# Mutating a minibinder against a Leucobacter helix-turn-helix regulator

The target, a helix-turn-helix transcriptional regulator from Leucobacter (possibly one domain of it): MTKTKSVAAIEIGRRIREARQKLGISREDLSELSEMETTSIGRIERGESSPAVQSIVRLAFALETDPGQFISGITPDAYAPPSHQLKVRDLIRQRREQFGNGG

The starting design, a minibinder of 79 residues: SLLALLEIAFELVEEIREDAEDEEDIEILDIFEEDLKFMLKNAKSASEKGLKGIKKDVKEDIKELEELKESVMEKKKNQ

This is the structural model for those sequences.
Amino acid sequence: MTKTKSVAAIEIGRRIREARQKLGISREDLSELSEMETTSIGRIERGESSPAVQSIVRLAFALETDPGQFISGITPDAYAPPSHQLKVRDLIRQRREQFGNGG
Amino acid sequence: SLLALLEIAFELVEEIREDAEDEEDIEILDIFEEDLKFMLKNAKSASEKGLKGIKKDVKEDIKELEELKESVMEKKKNQ
Repeated sequence: MTKTKSVAAIEIGRRIREARQKLGISREDLSELSEMETTSIGRIERGESSPAVQSIVRLAFALETDPGQFISGITPDAYAPPSHQLKVRDLIRQRREQFGNGG
Repeated sequence: SLLALLEIAFELVEEIREDAEDEEDIEILDIFEEDLKFMLKNAKSASEKGLKGIKKDVKEDIKELEELKESVMEKKKNQ
């Protein structure tokens, strides 16, 4: 059974995964560098769990990036459970309008 | 081999996708698939140590995907 995840957890996980992939390293490599379990990293990257502040700092240091980049721009309403689908659709629509693709 | 493990993982994603109905499950499958594609690309230029790490990640993903498969099948059974 899949746990309900927040827009915030999904976005934080995506940023961490992107930073790791940009360095070209595996989750096992990140586990060694951050002193975190690979399973925990996987859940964080998939948005299945929200990382504690210590986890964010460990991951950012291991990935040689500013920990603020993982949370920048996230507001408290990104953790709200209701209307999750509507919030995702709003973000998609905003990106389409911003880039002007009439596809 | 790593390639064989990756093929197993990709096939498992598609197998689960055929039965998945929850948007959260489908989203998780998309994330697994995206990282498997990264692993395949990264493996082409990885060191021997790098390949060992990727292999461990794929084995872990297969284990996690098997758990997701059971969860998806249980949801269908209870509907």

The site on the target is rich in arginine, with Arg17, Arg20, Arg27, Arg43 and Arg46 all on helices. It also takes in Gln21, a loop from Gly24 to Ser26, Thr38, Thr39 and acidic residues such as Glu28 and Glu48. The binder faces it with helices 2 and 3.

All structures and binding outcomes here are computed, not measured. Each candidate is compared with the template, the best design so far, and mutations are always in the binder.

## Asp57Tyr

Asp57, on helix 3, lies against target Arg27 and hydrogen-bonds to the backbone of Arg27 and Glu28. How does tyrosine fare in its place?

Prediction: Predicted binding is much weaker, and no reliable complex emerges. A small carboxylate suits backbone NH groups, and a bulky ring probably cannot take over that role.

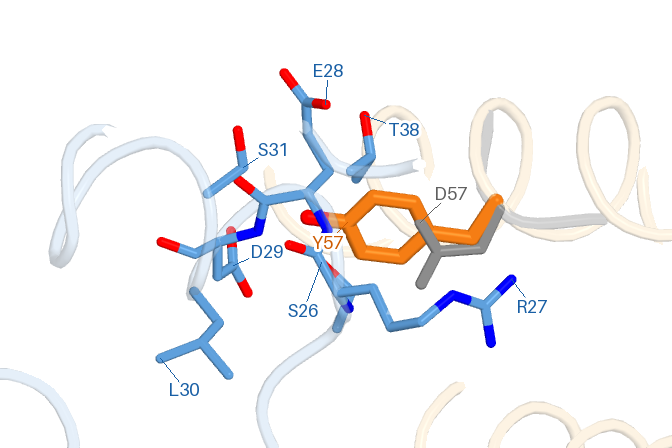
Asp57Tyr overlaid on the template's pose near target Arg27 and Glu28, with the old side chain gray, the new one orange and target residues blue. Here and below, any dashes link polar atoms that lie close in one sampled model; a bond that most other predictions lack is treated as absent in the text.

## Phe38Leu/Met39Phe

On helix 2, Phe38 rests on target Gln21 and Gly24, while Met39 only grazes target Arg27. What happens when the aromatic ring moves one position along?

Prediction: The pair is predicted to be very damaging, leaving the binder's placement uncertain. Leucine may cover the site less well than a flat ring, though the added bulk at 39 could also be responsible.

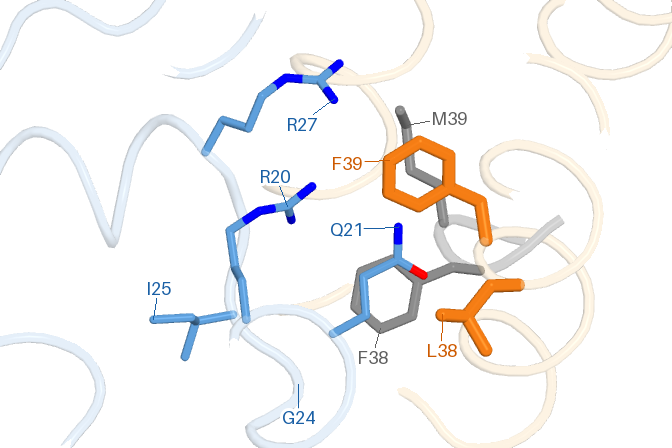
Phe38Leu/Met39Phe with target Gln21, Gly24 and Arg27.

## Ile28Gly/Asp61Gln

Ile28, on helix 2, contacts target Glu48, and Asp61, on helix 3, forms a salt bridge with target Arg27. What follows from removing one side chain and neutralizing the other?

Prediction: Predicted binding is far weaker. Gly28 just brushes target Arg46. Gln61 touches Arg27 without pairing charges, and binder Asp35 also loses its bridge to that arginine, although binder Glu64 gains one. Disturbed charge pairing and glycine's poor helix propensity may both contribute.

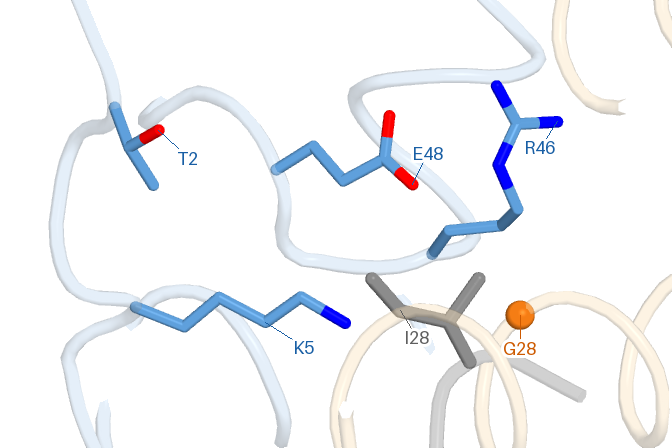
Ile28Gly with target Lys5, Arg46 and Glu48.

## Ile31Ala

Ile31, on helix 2, sits against target Arg17 and Arg46. What does trimming it to alanine do?

Prediction: Predicted binding is stronger, and Ile31Ala enters the template. Ala31 keeps the Arg46 contact, and binder Glu67 gains a salt bridge with target Arg43. A small, helix-friendly residue may leave the long arginine side chains more room.

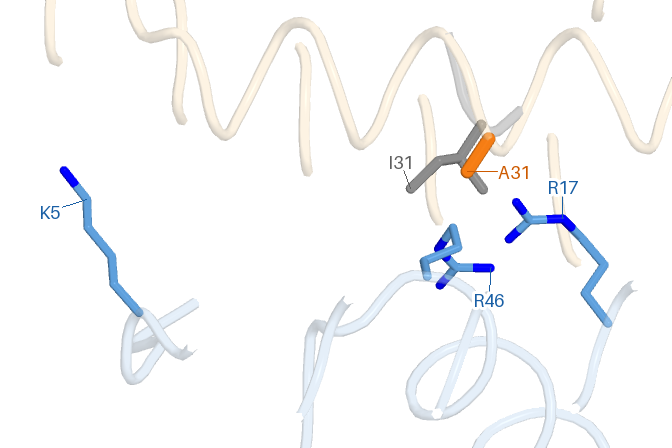
Ile31Ala with target Lys5, Arg17 and Arg46.

## Ile54Val

Ile54, on helix 3, makes only glancing contact with target Ser26. How does valine, one carbon smaller, compare?

Prediction: The mutation is predicted to be severely damaging. Val54 has no consistent target contact, and the binder shifts: its Phe38 and Asn42 let go of target Gly24, and its Glu60 loses a hydrogen bond to target Thr39. Ile54's own target contact does not explain this; it may help hold the binder's helices in position.

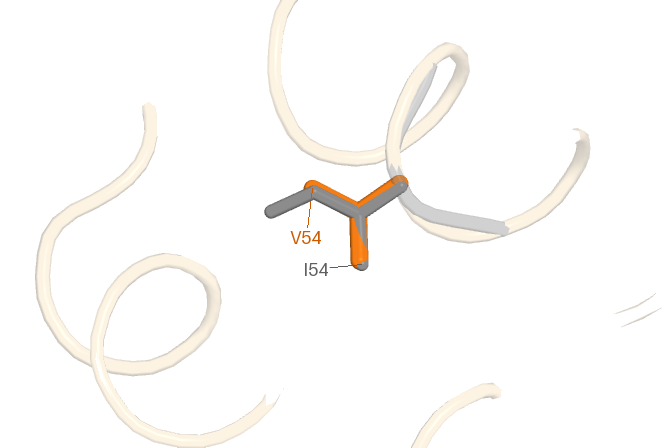
Ile54Val, with the template overlaid on the candidate's pose and no target residue near enough to draw.

## Lys56Arg/Glu64Gln

On helix 3, Lys56 pairs with target Glu28. Glu64 pairs with target Arg43 and Arg46 but lies near the like-charged Glu48. What is the net effect of arginine at 56 and a neutral amide at 64?

Prediction: Predicted binding is weaker. Arg56 touches Glu28 without a salt bridge, Gln64 scarcely reaches target Thr39 and Arg46, and binder Glu60 loses its bonds to target Arg27 and Thr38. The lost attractions probably outweigh any relief from repulsion.

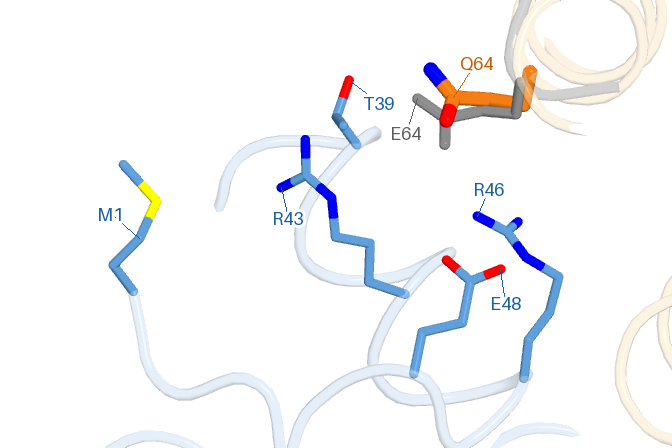
Glu64Gln with target Thr39, Arg43, Arg46 and Glu48.

## Glu24Asp/Asn42Arg

Toward opposite ends of helix 2, Glu24 grazes target Lys3 and Lys5, and Asn42 hydrogen-bonds to the backbone of target Gly24. How do a shorter acid and a long basic residue fare?

Prediction: The pair is predicted to be advantageous, and both mutations join the template. Asp24 settles against Lys5, while Arg42 keeps the hydrogen bond and also lies against Gly24. Closer contact at either end could account for the gain.

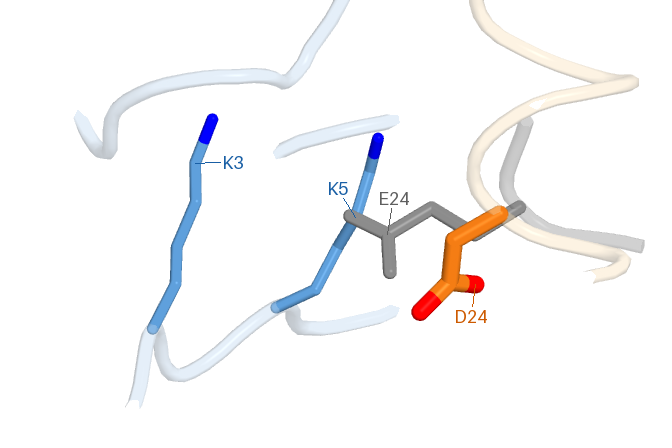
Glu24Asp with target Lys3 and Lys5.

## Phe38Val/Arg42Val

Phe38 covers target Gln21 and Gly24, and Arg42 bonds to the Gly24 backbone. What if both become valine?

Prediction: Predicted binding is much weaker, with no dependable docking arrangement. Valine is short, has no side-chain hydrogen-bond donor and is a modest helix former, any of which could loosen the hold on this loop.

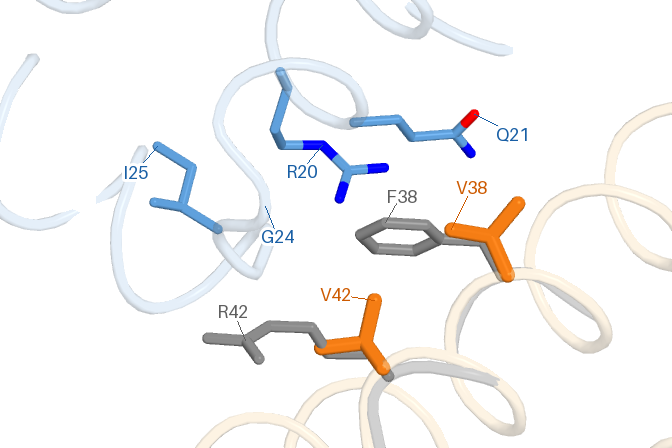
Phe38Val/Arg42Val overlaid on the template's pose, with target Gln21, Gly24 and Ile25.

## Gly53Asn

Gly53, on helix 3, lightly touches target Ser26 and Glu28. What does adding a polar side chain here do?

Prediction: Asparagine is predicted to be highly damaging, and the binder cannot be placed with confidence. The helix probably passes too close to the target here to accommodate it.

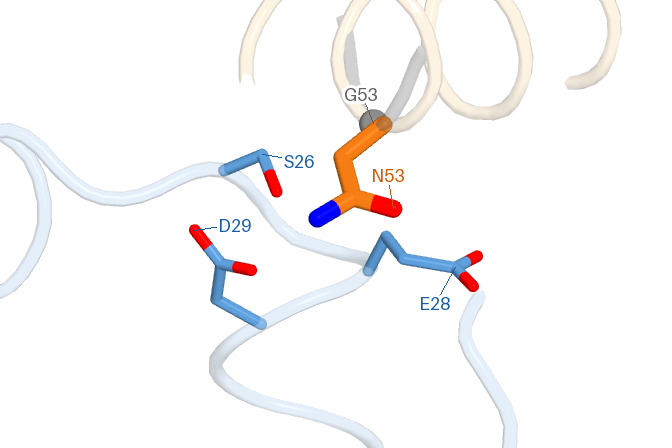
Gly53Asn overlaid on the template's pose, with target Ser26, Glu28 and Asp29.

## Ile28Glu/Arg42Tyr

Ile28 lies against target Lys5 and Glu48, while Arg42 holds target Gly24. How do an acid at 28 and an aromatic ring at 42 compare?

Prediction: Predicted binding is far weaker, and the binder moves. Glu28 of the binder sits near target Glu48, and Tyr42 bonds to the backbone of target Gln21. Binder Glu34 loses its bonds to target Arg17 and Gln21, while binder Asp35 picks up a bridge to Arg17. Repulsion from Glu48 is a plausible cause, but the tyrosine may share the blame.

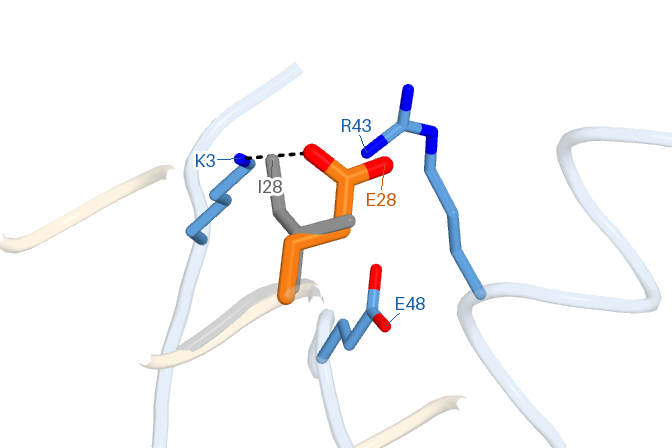
Ile28Glu with target Lys3, Arg43 and Glu48, the template overlaid on the candidate's pose.

## Glu34Thr/Asp35Phe

In the middle of helix 2, Glu34 pairs with target Arg17, and Asp35 with target Arg20 and Arg27, close to the acidic Glu45. Both hydrogen-bond to target Gln21. What do uncharged replacements bring?

Prediction: They are predicted to be very damaging, and no trustworthy pose is found. Removing both acids probably leaves the arginines short of partners, and phenylalanine may crowd this polar spot.

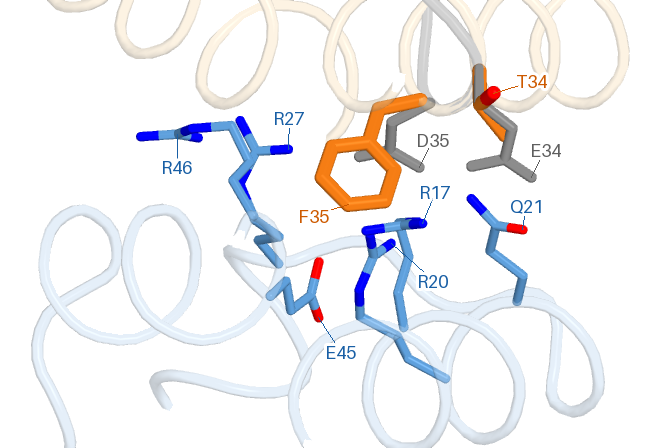
Glu34Thr/Asp35Phe overlaid on the template's pose, with target Arg17, Arg20, Gln21 and Arg27.

## Glu34Asn/Arg42Leu

Glu34 engages target Arg17 and Gln21, and Arg42 the backbone of target Gly24. How does the binder respond to an amide at 34 and leucine at 42?

Prediction: Much weaker binding is predicted, without a well-defined complex. Asparagine cannot form a salt bridge, and leucine's side chain cannot hydrogen-bond, so either loss might be responsible.

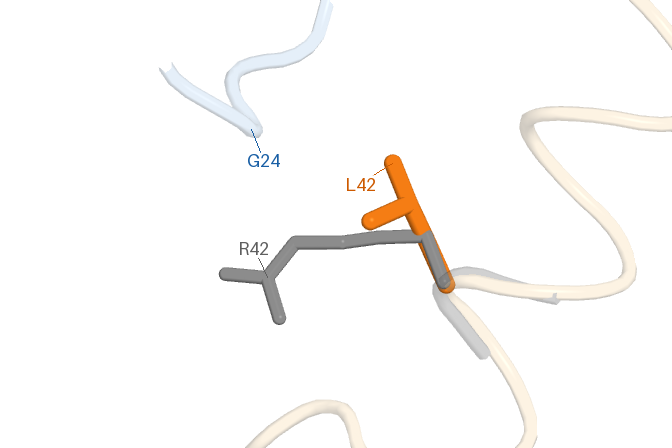
Arg42Leu overlaid on the template's pose, with target Gly24.

## Glu34Asp/Phe38Trp

Glu34 bonds to target Arg17 and Gln21, and one helical turn away Phe38 rests on Gln21 and Gly24. What comes of a shorter acid and a larger ring?

Prediction: Predicted binding is stronger, and the template takes both mutations. Asp34 preserves the glutamate's bonds. Trp38 extends the packing to target Ile25 and hydrogen-bonds to the Gln21 backbone, while binder Lys49 gains a bridge to target Asp29. The broad indole and its NH offer a likely explanation, though neither mutation is tested alone.

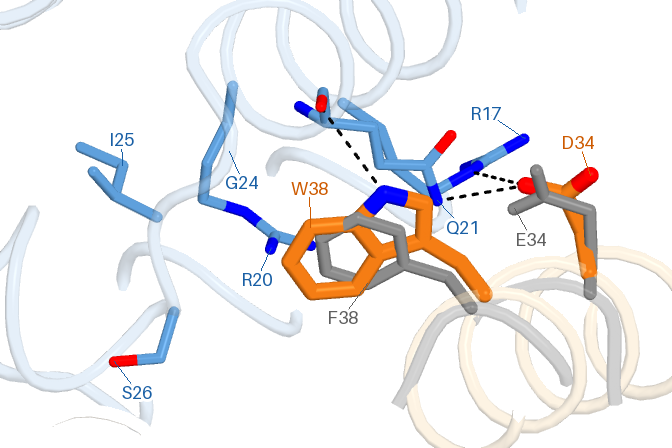
Glu34Asp/Phe38Trp with target Arg17, Gln21, Gly24 and Ile25.

## Asp35Glu

Asp35 bridges target Arg20 and Arg27, touches Arg17 and hydrogen-bonds to Gln21. What does the same charge do on a longer side chain?

Prediction: Glutamate is predicted to be damaging. It pairs with target Arg27 and Arg46 in a shifted pose, where binder Asp34 loses its bridge to Arg17 and binder Trp38 loses its bond to the Gln21 backbone. Reach appears to matter here as well as charge.

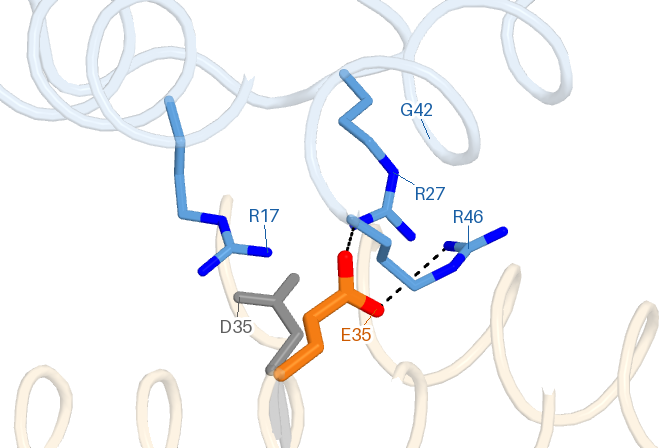
Asp35Glu with target Arg17, Arg27 and Arg46, the template overlaid on the candidate's pose.

## Asp34Ile/Asp57Glu

Asp34 bonds to target Arg17 and Gln21. Asp57 nestles against target Ser26 and Arg27, bonding to the backbone of Arg27 and Glu28. What if the first turns hydrophobic and the second lengthens?

Prediction: Predicted binding is far weaker. Ile34 merely touches Arg17, and binder Trp38 loses its hydrogen bond to Gln21. Glu57 keeps the backbone bonds and adds a hydrogen bond to Ser26. This points toward the lost acid at 34, without clearing the longer one at 57.

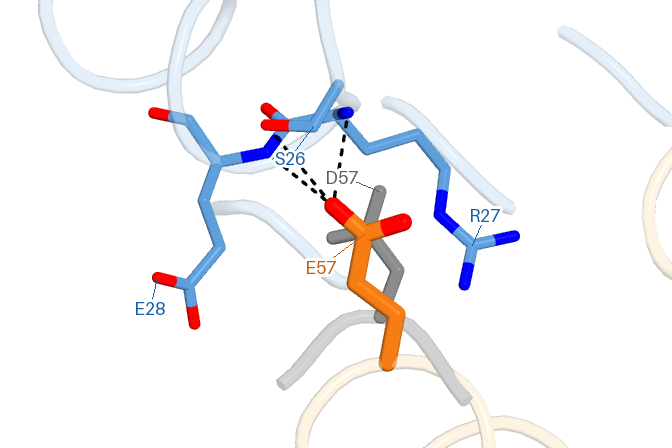
Asp57Glu with target Ser26, Arg27 and Glu28.

## Trp38Phe/Arg42Lys

Trp38 spans target Gln21, Gly24 and Ile25 and bonds to the Gln21 backbone, while Arg42 bonds to that of Gly24. How does a different aromatic and basic pair perform?

Prediction: The exchange is predicted to be strongly damaging. The binder repositions, with Phe38 on target Arg17 and Gln21 and Lys42 hardly reaching Gln21. Binder Asp35 loses its bonds to target Arg20 and Gln21 and pairs with Arg17. Since phenylalanine serves in earlier templates, the lysine or the combination with binder Asp34 may explain the size of the drop.

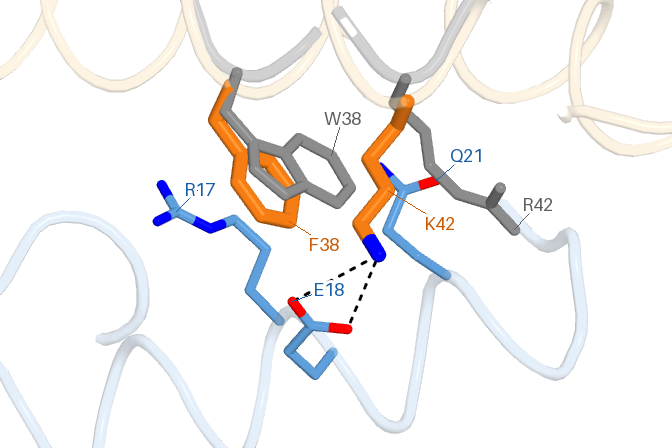
Trp38Phe/Arg42Lys with target Arg17, Glu18 and Gln21, the template overlaid on the candidate's pose.

## Asp57His/Glu60Tyr

Asp57 grips the target backbone at Arg27 and Glu28. Its helix 3 neighbor Glu60 pairs with target Arg27 and hydrogen-bonds to Thr38 and the Thr39 backbone. What happens with rings at both positions?

Prediction: Predicted binding is much weaker, and the bound arrangement is uncertain. Both rings add bulk and remove negative charge beside Arg27, which probably disrupts the polar network there.

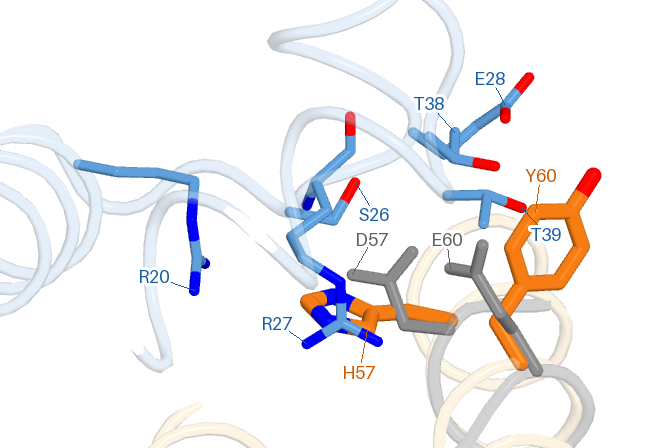
Asp57His/Glu60Tyr overlaid on the template's pose, with target Arg27, Glu28, Thr38 and Thr39.

## Ile28Gly/Trp38Gln

Ile28 contacts target Lys5 and Glu48, and Trp38 covers target Gln21, Gly24 and Ile25. How do glycine and glutamine fare in their places?

Prediction: The pair is predicted to be severely damaging, and no convincing complex results. Glutamine can hydrogen-bond but lacks the indole's broad face, while glycine gives up packing and may loosen helix 2. Their effects cannot be separated.

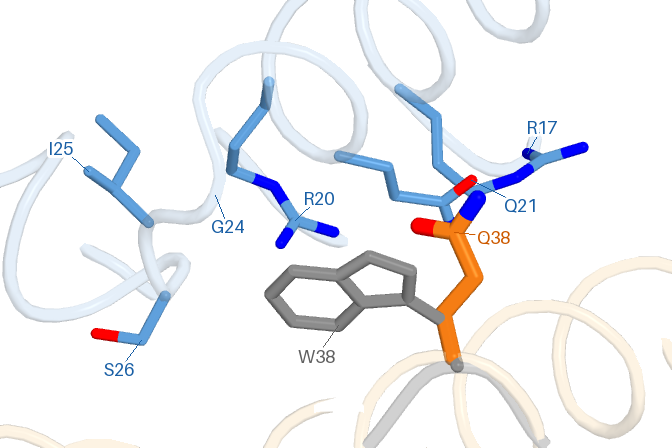
Trp38Gln overlaid on the template's pose, with target Gln21, Gly24 and Ile25.

## Glu24Asp/Ile31Ala/Glu34Asp/Phe38Trp/Asn42Arg

The best design overall carries these five mutations. Its predicted binding is much stronger than the starting design's, and its interface is modelled with confidence.

Its sequence: SLLALLEIAFELVEEIREDAEDEDDIEILDAFEDDLKWMLKRAKSASEKGLKGIKKDVKEDIKELEELKESVMEKKKNQ

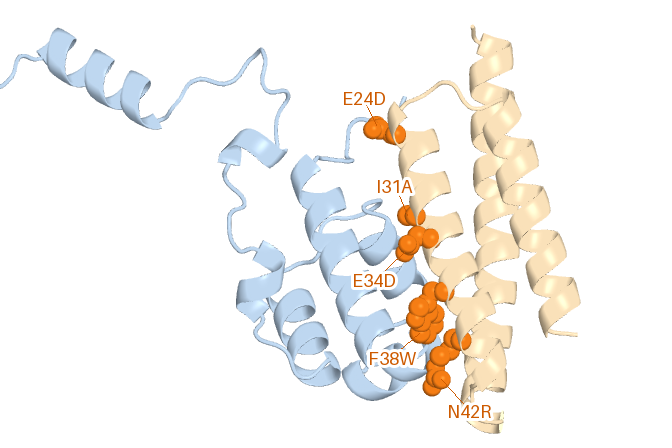
The whole final complex, with the target pale blue, the binder pale orange and side chains that differ from the start as orange spheres.

## What this target wants from a binder

The predictions favor acids facing the target's arginines. Binder Asp34 meets Arg17, Asp35 meets Arg20 and Arg27, Glu60 and Asp61 also meet Arg27, Glu64 meets Arg43 and Arg46, and Glu67 meets Arg43. Binder Asp57 holds the target backbone at Arg27 and Glu28. Length counts too, with aspartate preferred to glutamate at 35.

Around target Gln21 and the Gly24 loop, the favored binder has a broad aromatic at 38 and a hydrogen-bond donor at 42, tryptophan and arginine being the best combination tried. It also has a small alanine at 31, glycine at 53 and isoleucine at 28 and 54.

The predictions argue against replacing the central acids with neutral or bulky residues, shrinking the ring at 38, or putting glycine or an acid at 28, although this evidence comes mostly from paired mutations. They also warn against treating light contact as freedom to mutate: binder positions 53 and 54 hardly touch the target, yet a single mutation at either makes predicted binding much weaker.